Target, the putative HTH-type transcriptional regulator YwnA: MKTNSRFAFAVHILTMLAISDSKRMPSDFIAESAKTNPVIIRRVMLLLEKAGLITSQTGARGGAMLICKPKDITLLDVYNAVENVSIFSLHPNMPNPKCPVGKNIQNLLSDVFIKAELAMKEVLEAATIEQIKLAITKKT

Starting nanobody, numbered sequentially along the chain: QVQLVESGGGLVRTGGSLRLSCAASGSISSIAIAKWYRQAPGLQREWIATIFRDNTQYYASSVEGRFTGSRENEETVYLYLNNLEPEDTAVYYCEVRLRGSLESYWGQGTQVTVSS

Backbone model:
Amino acid sequence: MKTNSRFAFAVHILTMLAISDSKRMPSDFIAESAKTNPVIIRRVMLLLEKAGLITSQTGARGGAMLICKPKDITLLDVYNAVENVSIFSLHPNMPNPKCPVGKNIQNLLSDVFIKAELAMKEVLEAATIEQIKLAITKKT
Amino acid sequence: QVQLVESGGGLVRTGGSLRLSCAASGSISSIAIAKWYRQAPGLQREWIATIFRDNTQYYASSVEGRFTGSRENEETVYLYLNNLEPEDTAVYYCEVRLRGSLESYWGQGTQVTVSS
């Protein structure tokens, strides 16, 4: 499976906007930092705007800026804004109930998948865009 | 200083219902994650539910379909216990984590007793 890079681009975008100190930042500038096509950046920005994390404006003085303070944006907020499927899923078919594996496998896997998803989401909730911004500025 | 207050426990007959509440006070931040546990006499504490700030919810298979969480506001969460059985008799605990923090706060527990 190709890693879903929308989350990483979203964090990159929001971190750059947090550093810009409320000045609008054009998608082309963000795309240069991320070494990607500006179309990809604009698509991720639409998701972030729909989630209420940024606002954007078109035109020569356009660009995006944060609506929320960086300390109020967790990485889980960002994940939920750009991801809409579980990391793990059961296969789509109803297993054969006459087979012992088919009868039991979905319940056993579901418990494991729930624990894994909980662990991931708890880690993302503990991290904020402000924390990432501050960690970057300490390295420079 | 953050304090958690759990309430809503009590004695109920088999098939009955209760609503547990967990309220944080003294917090500057909102509850990001609320987790519910229970501990029956002589057994280890068992995780039963997690409710995130966006109201996404996860349940242990032992309570799924019978227990439902909800958020009242940024400082209060509920757990609705339905179709209670004697096996549900336990002390129920709330653990809370605040936004942007790994630090946990625990309540003292509330007793739920289900009579046959």

All structures and mutation effects described here come from computation, and none has been measured.

## Design 1: G100L

The CDR3 mutation G100L is predicted to bind worse than the starting nanobody, which remains the template. The backbone of G100 hydrogen-bonds to the backbone of target E125 and to Q131. Leucine loses both bonds and only grazes target K71 and T128, while binder R97 loses its salt bridge to target E122. Having no side chain probably lets glycine bring the loop close enough for those bonds.

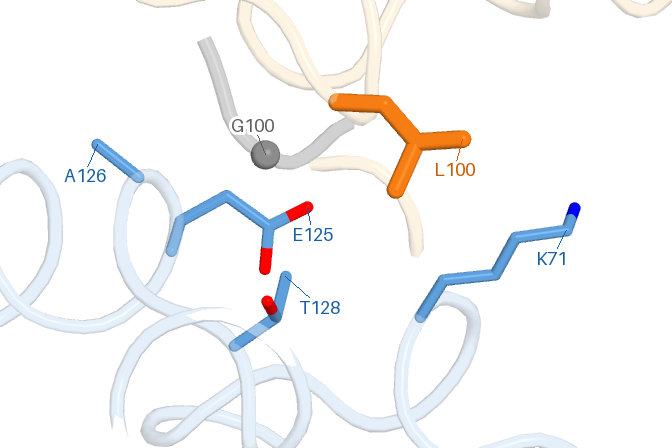
G100L near target K71, E125, A126 and T128, with the old residue in gray, the new one in orange and the target in blue. Throughout, dashed lines are the polar contacts of just the one model drawn; a bond that most other predictions lack is treated as absent in the text.

## Design 2: I28D

I28D, in CDR1, is computed to be favorable and enters the template. The mutation trades a hydrophobic side chain for an acidic one, but neither touches the target consistently in these models, so the contacts do not explain the gain.

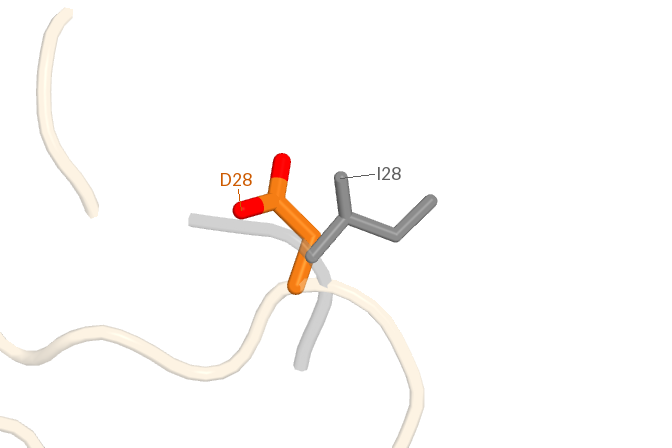
I28D, with no target residue close enough to draw.

## Design 3: S29V, A32G, T56S, L102A

Together, S29V, A32G, T56S and L102A are predicted to bind better, and all four are carried forward. Binder position 29 stays out of contact, and S56 in CDR2 now brushes target K121. Shrinking binder residues 32 and 102 reduces their packing on target E125 and A126, respectively, to a light touch. Binder K35 also stops packing on target E122. Lighter contact does not readily explain the improvement, and no single mutation can be credited.

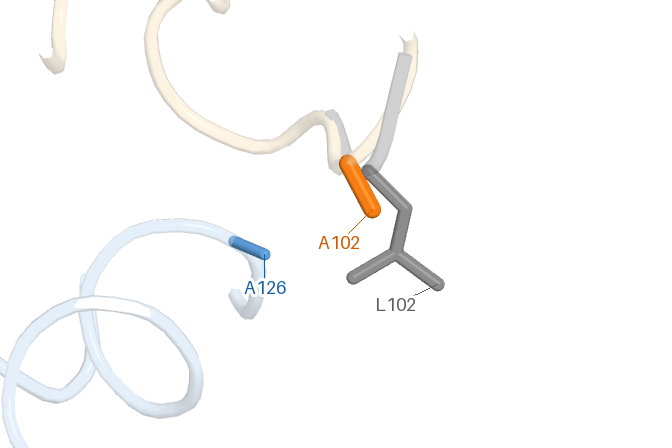
L102A beside target A126.

## Design 4: R53Y, S56G, Y58A, R99N

Combining R53Y, S56G, Y58A and R99N is computed to be strongly unfavorable, with no reliable binding pose. In the template, R53 forms salt bridges with target D77 and E125 and a hydrogen bond with T74, and R99 pairs with target D72. Binder Y58 lies against target I114, E117, L118 and K121. Removing two positive charges and an aromatic ring probably strips away several anchors at once, though their shares cannot be separated.

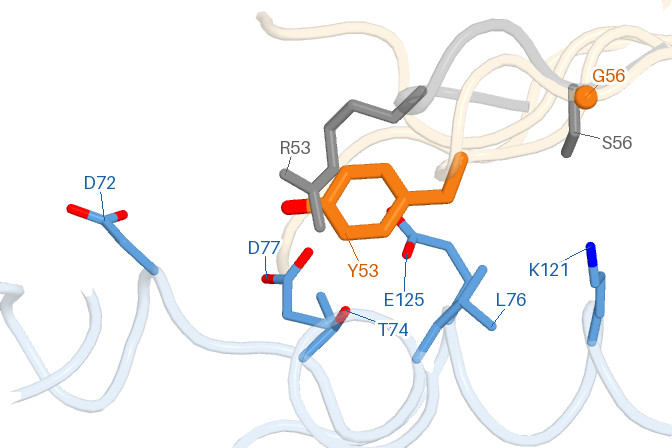
R53Y and S56G laid onto the template's pose, near target D72, T74, L76, D77, K121 and E125.

## Design 5: A34V

With A34V, predicted binding is essentially unchanged, and the template keeps alanine. Neither side chain at this CDR1 position makes a lasting contact with the target, which fits the neutral result.

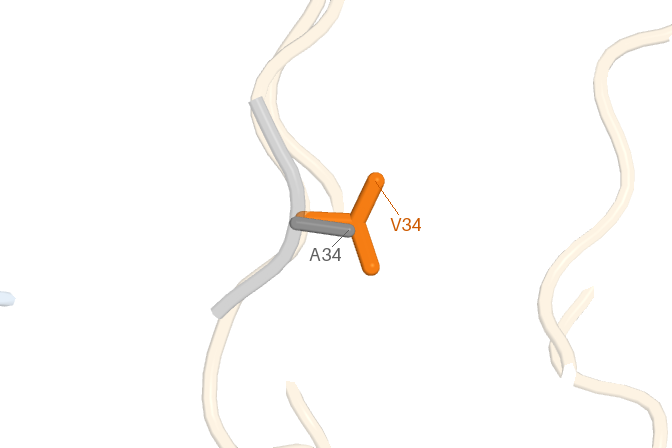
A34V, with no target residue within drawing range.

## Design 6: I33Y, T50F, F52N, Y58V

The design carrying I33Y, T50F, F52N and Y58V is predicted to bind far worse and has no dependable pose. All four original residues pack on the target: I33 on E122 and E125, T50 on L118, F52 on L76, L118, K121 and E122, and Y58 on the stretch from I114 to K121. The mutations remove two rings and add two where smaller residues sat, which plausibly spoils the fit to the target helix.

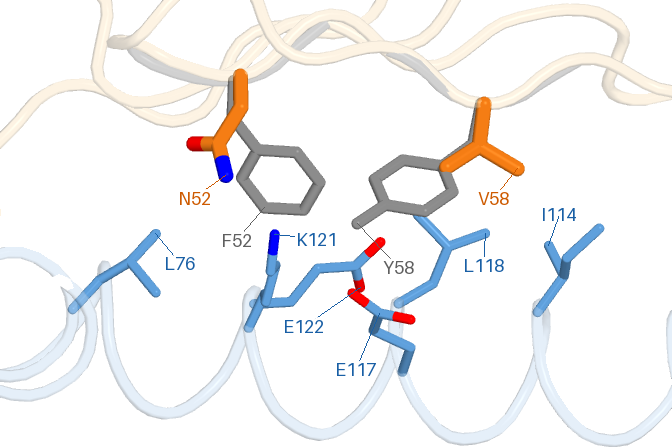
Y58V and F52N laid onto the template's pose, with target L76, I114, E117, L118, K121 and E122.

## Design 7: Y58E, A102M

Y58E with A102M is computed to be highly unfavorable. The template's Y58 both packs on the helix and hydrogen-bonds to target E117 and K121. Glutamate keeps only the contact with target L118 and brings a negative charge to an acidic surface. Binder M102 packs more fully on target A126, but R99 loses its hydrogen bond to the backbone of target D72. Loss of the tyrosine is the likelier cause, although it is not isolated here.

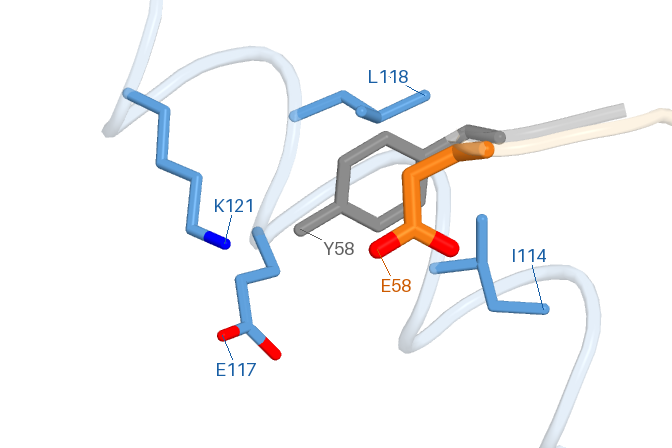
Y58E with target I114, E117, L118 and K121.

## Design 8: G32H

On its own, G32H in CDR1 is predicted to bind much worse. Where glycine only skims target E125, histidine packs on it and forms a hydrogen bond. Binder K35, W47 and S61 also gain contacts, with target E122, I114 and D111, respectively. However, binder R53 and R99 both let go of target T74, and R99 loses its bond to the D72 backbone. The larger side chain seems to shift the nanobody, at a cost the added contacts do not repay.

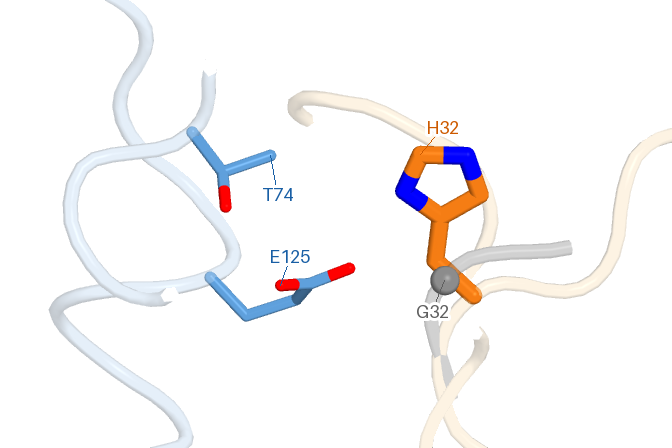
G32H with target T74 and E125.

## Design 9: G32A, L98V, S101T, A102L

G32A, L98V, S101T and A102L are jointly computed to be very unfavorable, and no convincing pose emerges. In the template, L98 has no persistent target contact, and the other three residues only graze target E125 or A126. A32 and L102 were both accommodated in the starting nanobody. The β-branched residues at 98 and 101 may therefore be disturbing the shape of CDR3, but the contacts cannot settle this.

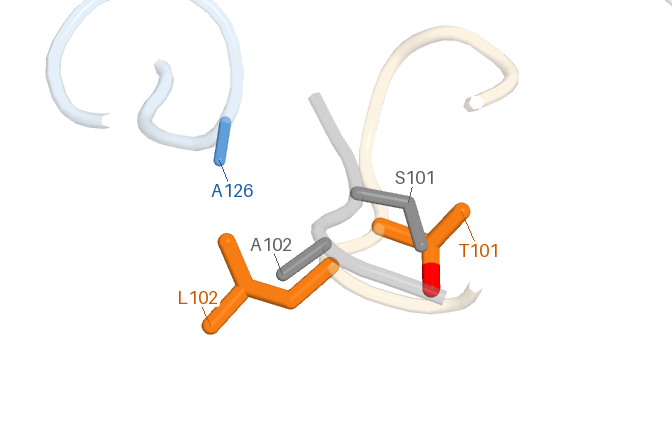
A102L and S101T laid onto the template's pose, beside target A126.

## Design 10: R53G, A102G

The pair R53G and A102G is predicted to bind far worse. Glycine at 53 gives up the salt bridges to target D77 and E125 and the hydrogen bond to T74. Binder R99 picks up a salt bridge with target D77 but stops packing on D72. Since binder residue 102 touches target A126 lightly either way, the missing arginine is the more probable cause.

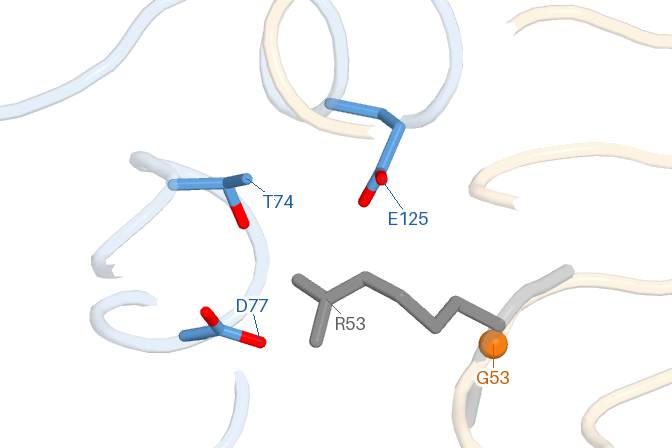
R53G with target T74, D77 and E125.

## Design 11: G32D, T50V, R53K, R99N

The set G32D, T50V, R53K and R99N is computed to be strongly unfavorable, leaving the pose uncertain. Aspartate at 32 would sit by target E125, and asparagine at 99 cannot form a salt bridge with target D72. Lysine keeps the charge at 53 but lacks arginine's broad hydrogen-bonding group, while valine removes a hydroxyl from a residue packed on target L118. Any of these could contribute.

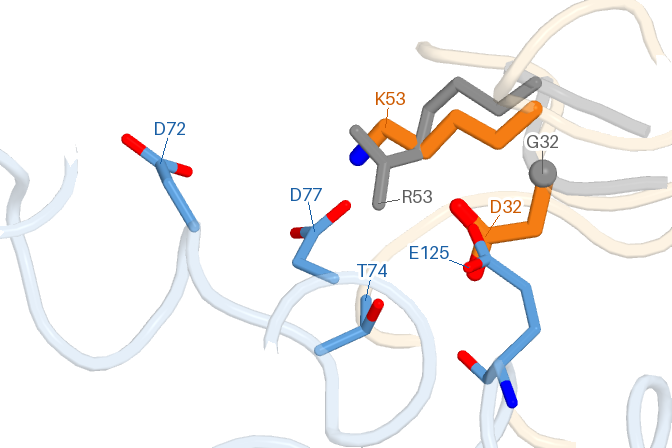
R53K and G32D laid onto the template's pose, near target D72, T74, D77 and E125.

## Design 12: G32L, Y58H

With G32L and Y58H, the nanobody is predicted to bind much worse and cannot be placed with confidence. Leucine adds bulk next to target E125, as histidine did in design 8. At 58, histidine is shorter than tyrosine and may be unable to cover target I114 and L118 while reaching E117 and K121.

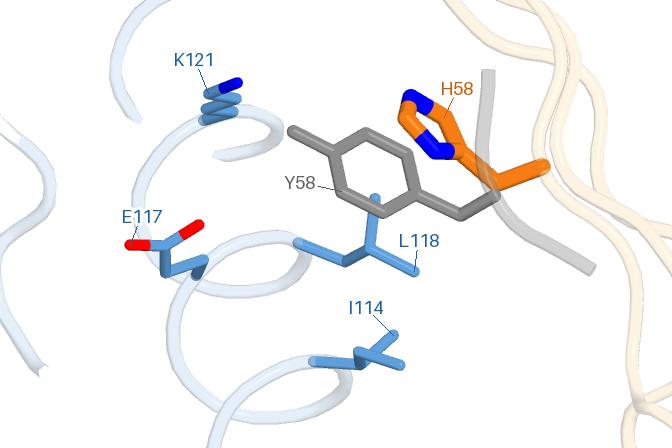
Y58H with target I114, E117, L118 and K121.

## Design 13: I33D, R97H

I33D plus R97H is computed to be highly unfavorable. In CDR1, I33 packs on target E122 and E125, whereas aspartate puts a negative charge close to E122. In CDR3, histidine loses the salt bridge that R97 makes with the same glutamate. Binder K35 regains packing there, but replacing an attraction with a repulsion at target E122 probably matters more.

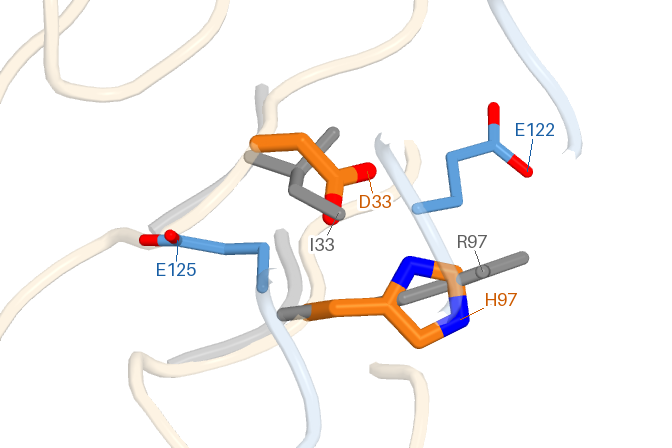
I33D and R97H with target E122 and E125.

## Design 14: F52Y

The single mutation F52Y is predicted to bind far worse, with no trustworthy pose. In CDR2, F52 nestles among target L76, L118, K121 and E122. Tyrosine adds only a hydroxyl, so the result suggests a snug, largely nonpolar site that lacks either room or a hydrogen-bonding partner for it.

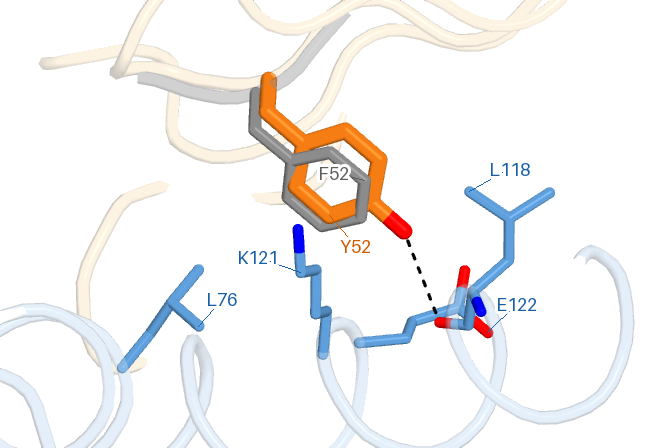
F52Y among target L76, L118, K121 and E122.

## Design 15: G100Y

G100Y is computed to be very unfavorable. Tyrosine packs on target K71 and T128 and hydrogen-bonds to D72, and binder S61 gains a bond to target D111. As with leucine, though, the backbone bonds to target E125 and Q131 disappear. Binder R53 loses its bond to target T74, and R99 its packing on D72 and T74. The close approach that glycine allows appears to be worth more than new side-chain contacts.

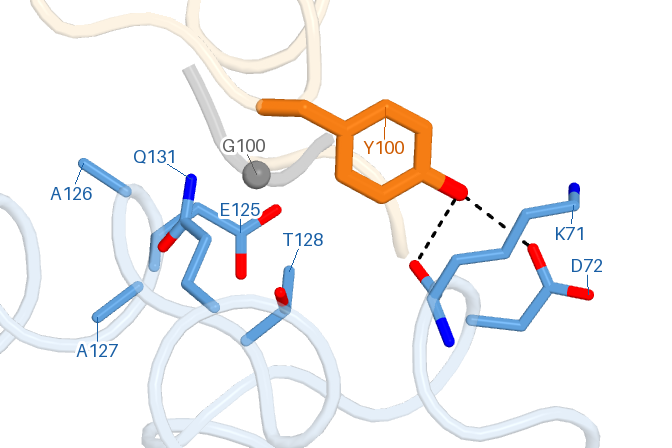
G100Y with target K71, D72, E125, A126, A127, T128 and Q131.

## Design 16: I33E, Y58M, R99H, S101M

Taken together, I33E, Y58M, R99H and S101M are predicted to bind much worse, and the pose is unresolved. Glutamate at 33 would face target E122 and E125, and methionine at 58 lacks the hydroxyl for bonding to target E117 and K121. Mostly neutral histidine is a poor substitute for R99 at target D72. Binder S101 makes little contact, so the effect of replacing it is unclear.

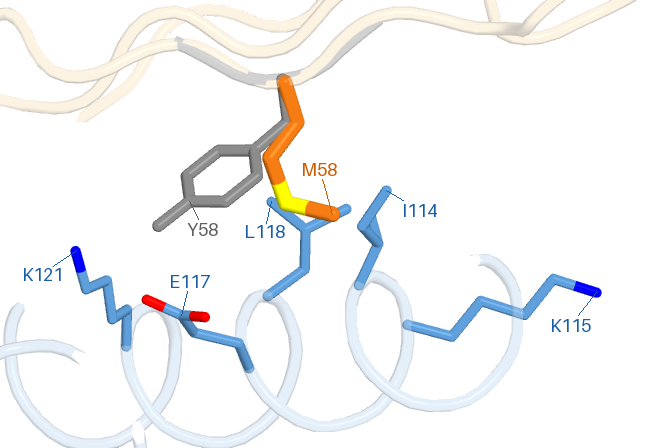
Y58M laid onto the template's pose, with target I114, K115, E117, L118 and K121.

## Design 17: Y58W, S101K

Y58W with S101K is computed to be strongly unfavorable. Tryptophan packs on the same target residues as tyrosine but loses the hydrogen bonds to E117 and K121. Lysine at 101, like serine, only brushes target E125 and A126. Binder K35 gains packing on target E122, while R99 loses its packing and backbone bond at D72. Aromatic packing alone may not suffice at 58, though S101K could share the cost.

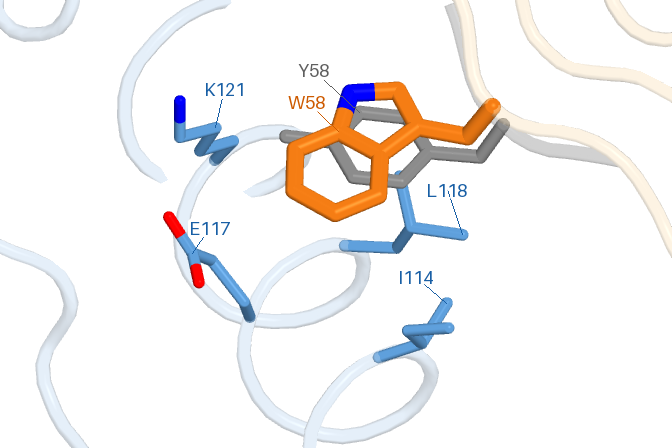
Y58W with target I114, E117, L118 and K121.

## Design 18: D54T, N55G

The CDR2 pair D54T and N55G is predicted to bind better and becomes the template. T54 exchanges aspartate's hydrogen bond to target N80 for packing on L76, and binder S56 gains a hydrogen bond to target K121. Position 55 contacts the target neither before nor after. Removing a negative charge near target D77 may help, and glycine may ease the turn, but the two effects are not separated.

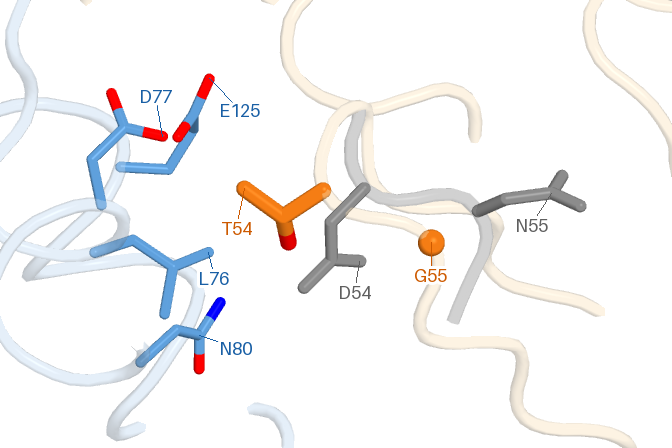
D54T and N55G near target L76, D77, N80 and E125.

## Final design and what the target prefers

Design 18 is the best overall and is predicted to bind far better than the start, with a confidently modelled interface. It carries I28D, S29V, A32G, D54T, N55G, T56S and L102A. In this model, binder D28 forms a salt bridge with target K71, which was not evident when the mutation was introduced.

Final sequence: QVQLVESGGGLVRTGGSLRLSCAASGSDVSIGIAKWYRQAPGLQREWIATIFRTGSQYYASSVEGRFTGSRENEETVYLYLNNLEPEDTAVYYCEVRLRGSAESYWGQGTQVTVSS

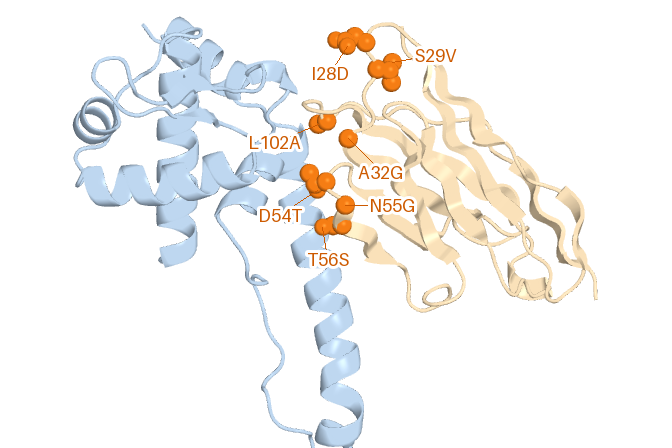
The final complex, with the target in pale blue, the binder in pale orange and side chains that differ from the start as orange spheres.

The predictions favor a binder that covers a hydrophobic patch and meets the surrounding acids with positive charge. Target L76, I114 and L118 are covered by binder W47, T50, F52, T54 and Y58, while I33 packs on target E122 and E125. Phenylalanine is preferred over tyrosine at 52. At 58, tyrosine supplies both packing and hydrogen bonds to target E117 and K121, and every replacement fares worse, although always alongside other mutations.

For the acids, the favored arrangement pairs binder R53 with target D77 and E125, R99 with D72, and K35 and R97 with E122. Glycine at binder position 100 permits backbone bonds to target E125 and Q131, and position 32 is best kept small. The models argue against bulk at those two positions, acidic residues facing target E122 or E125, and new contacts gained at the expense of the arginines' existing ones.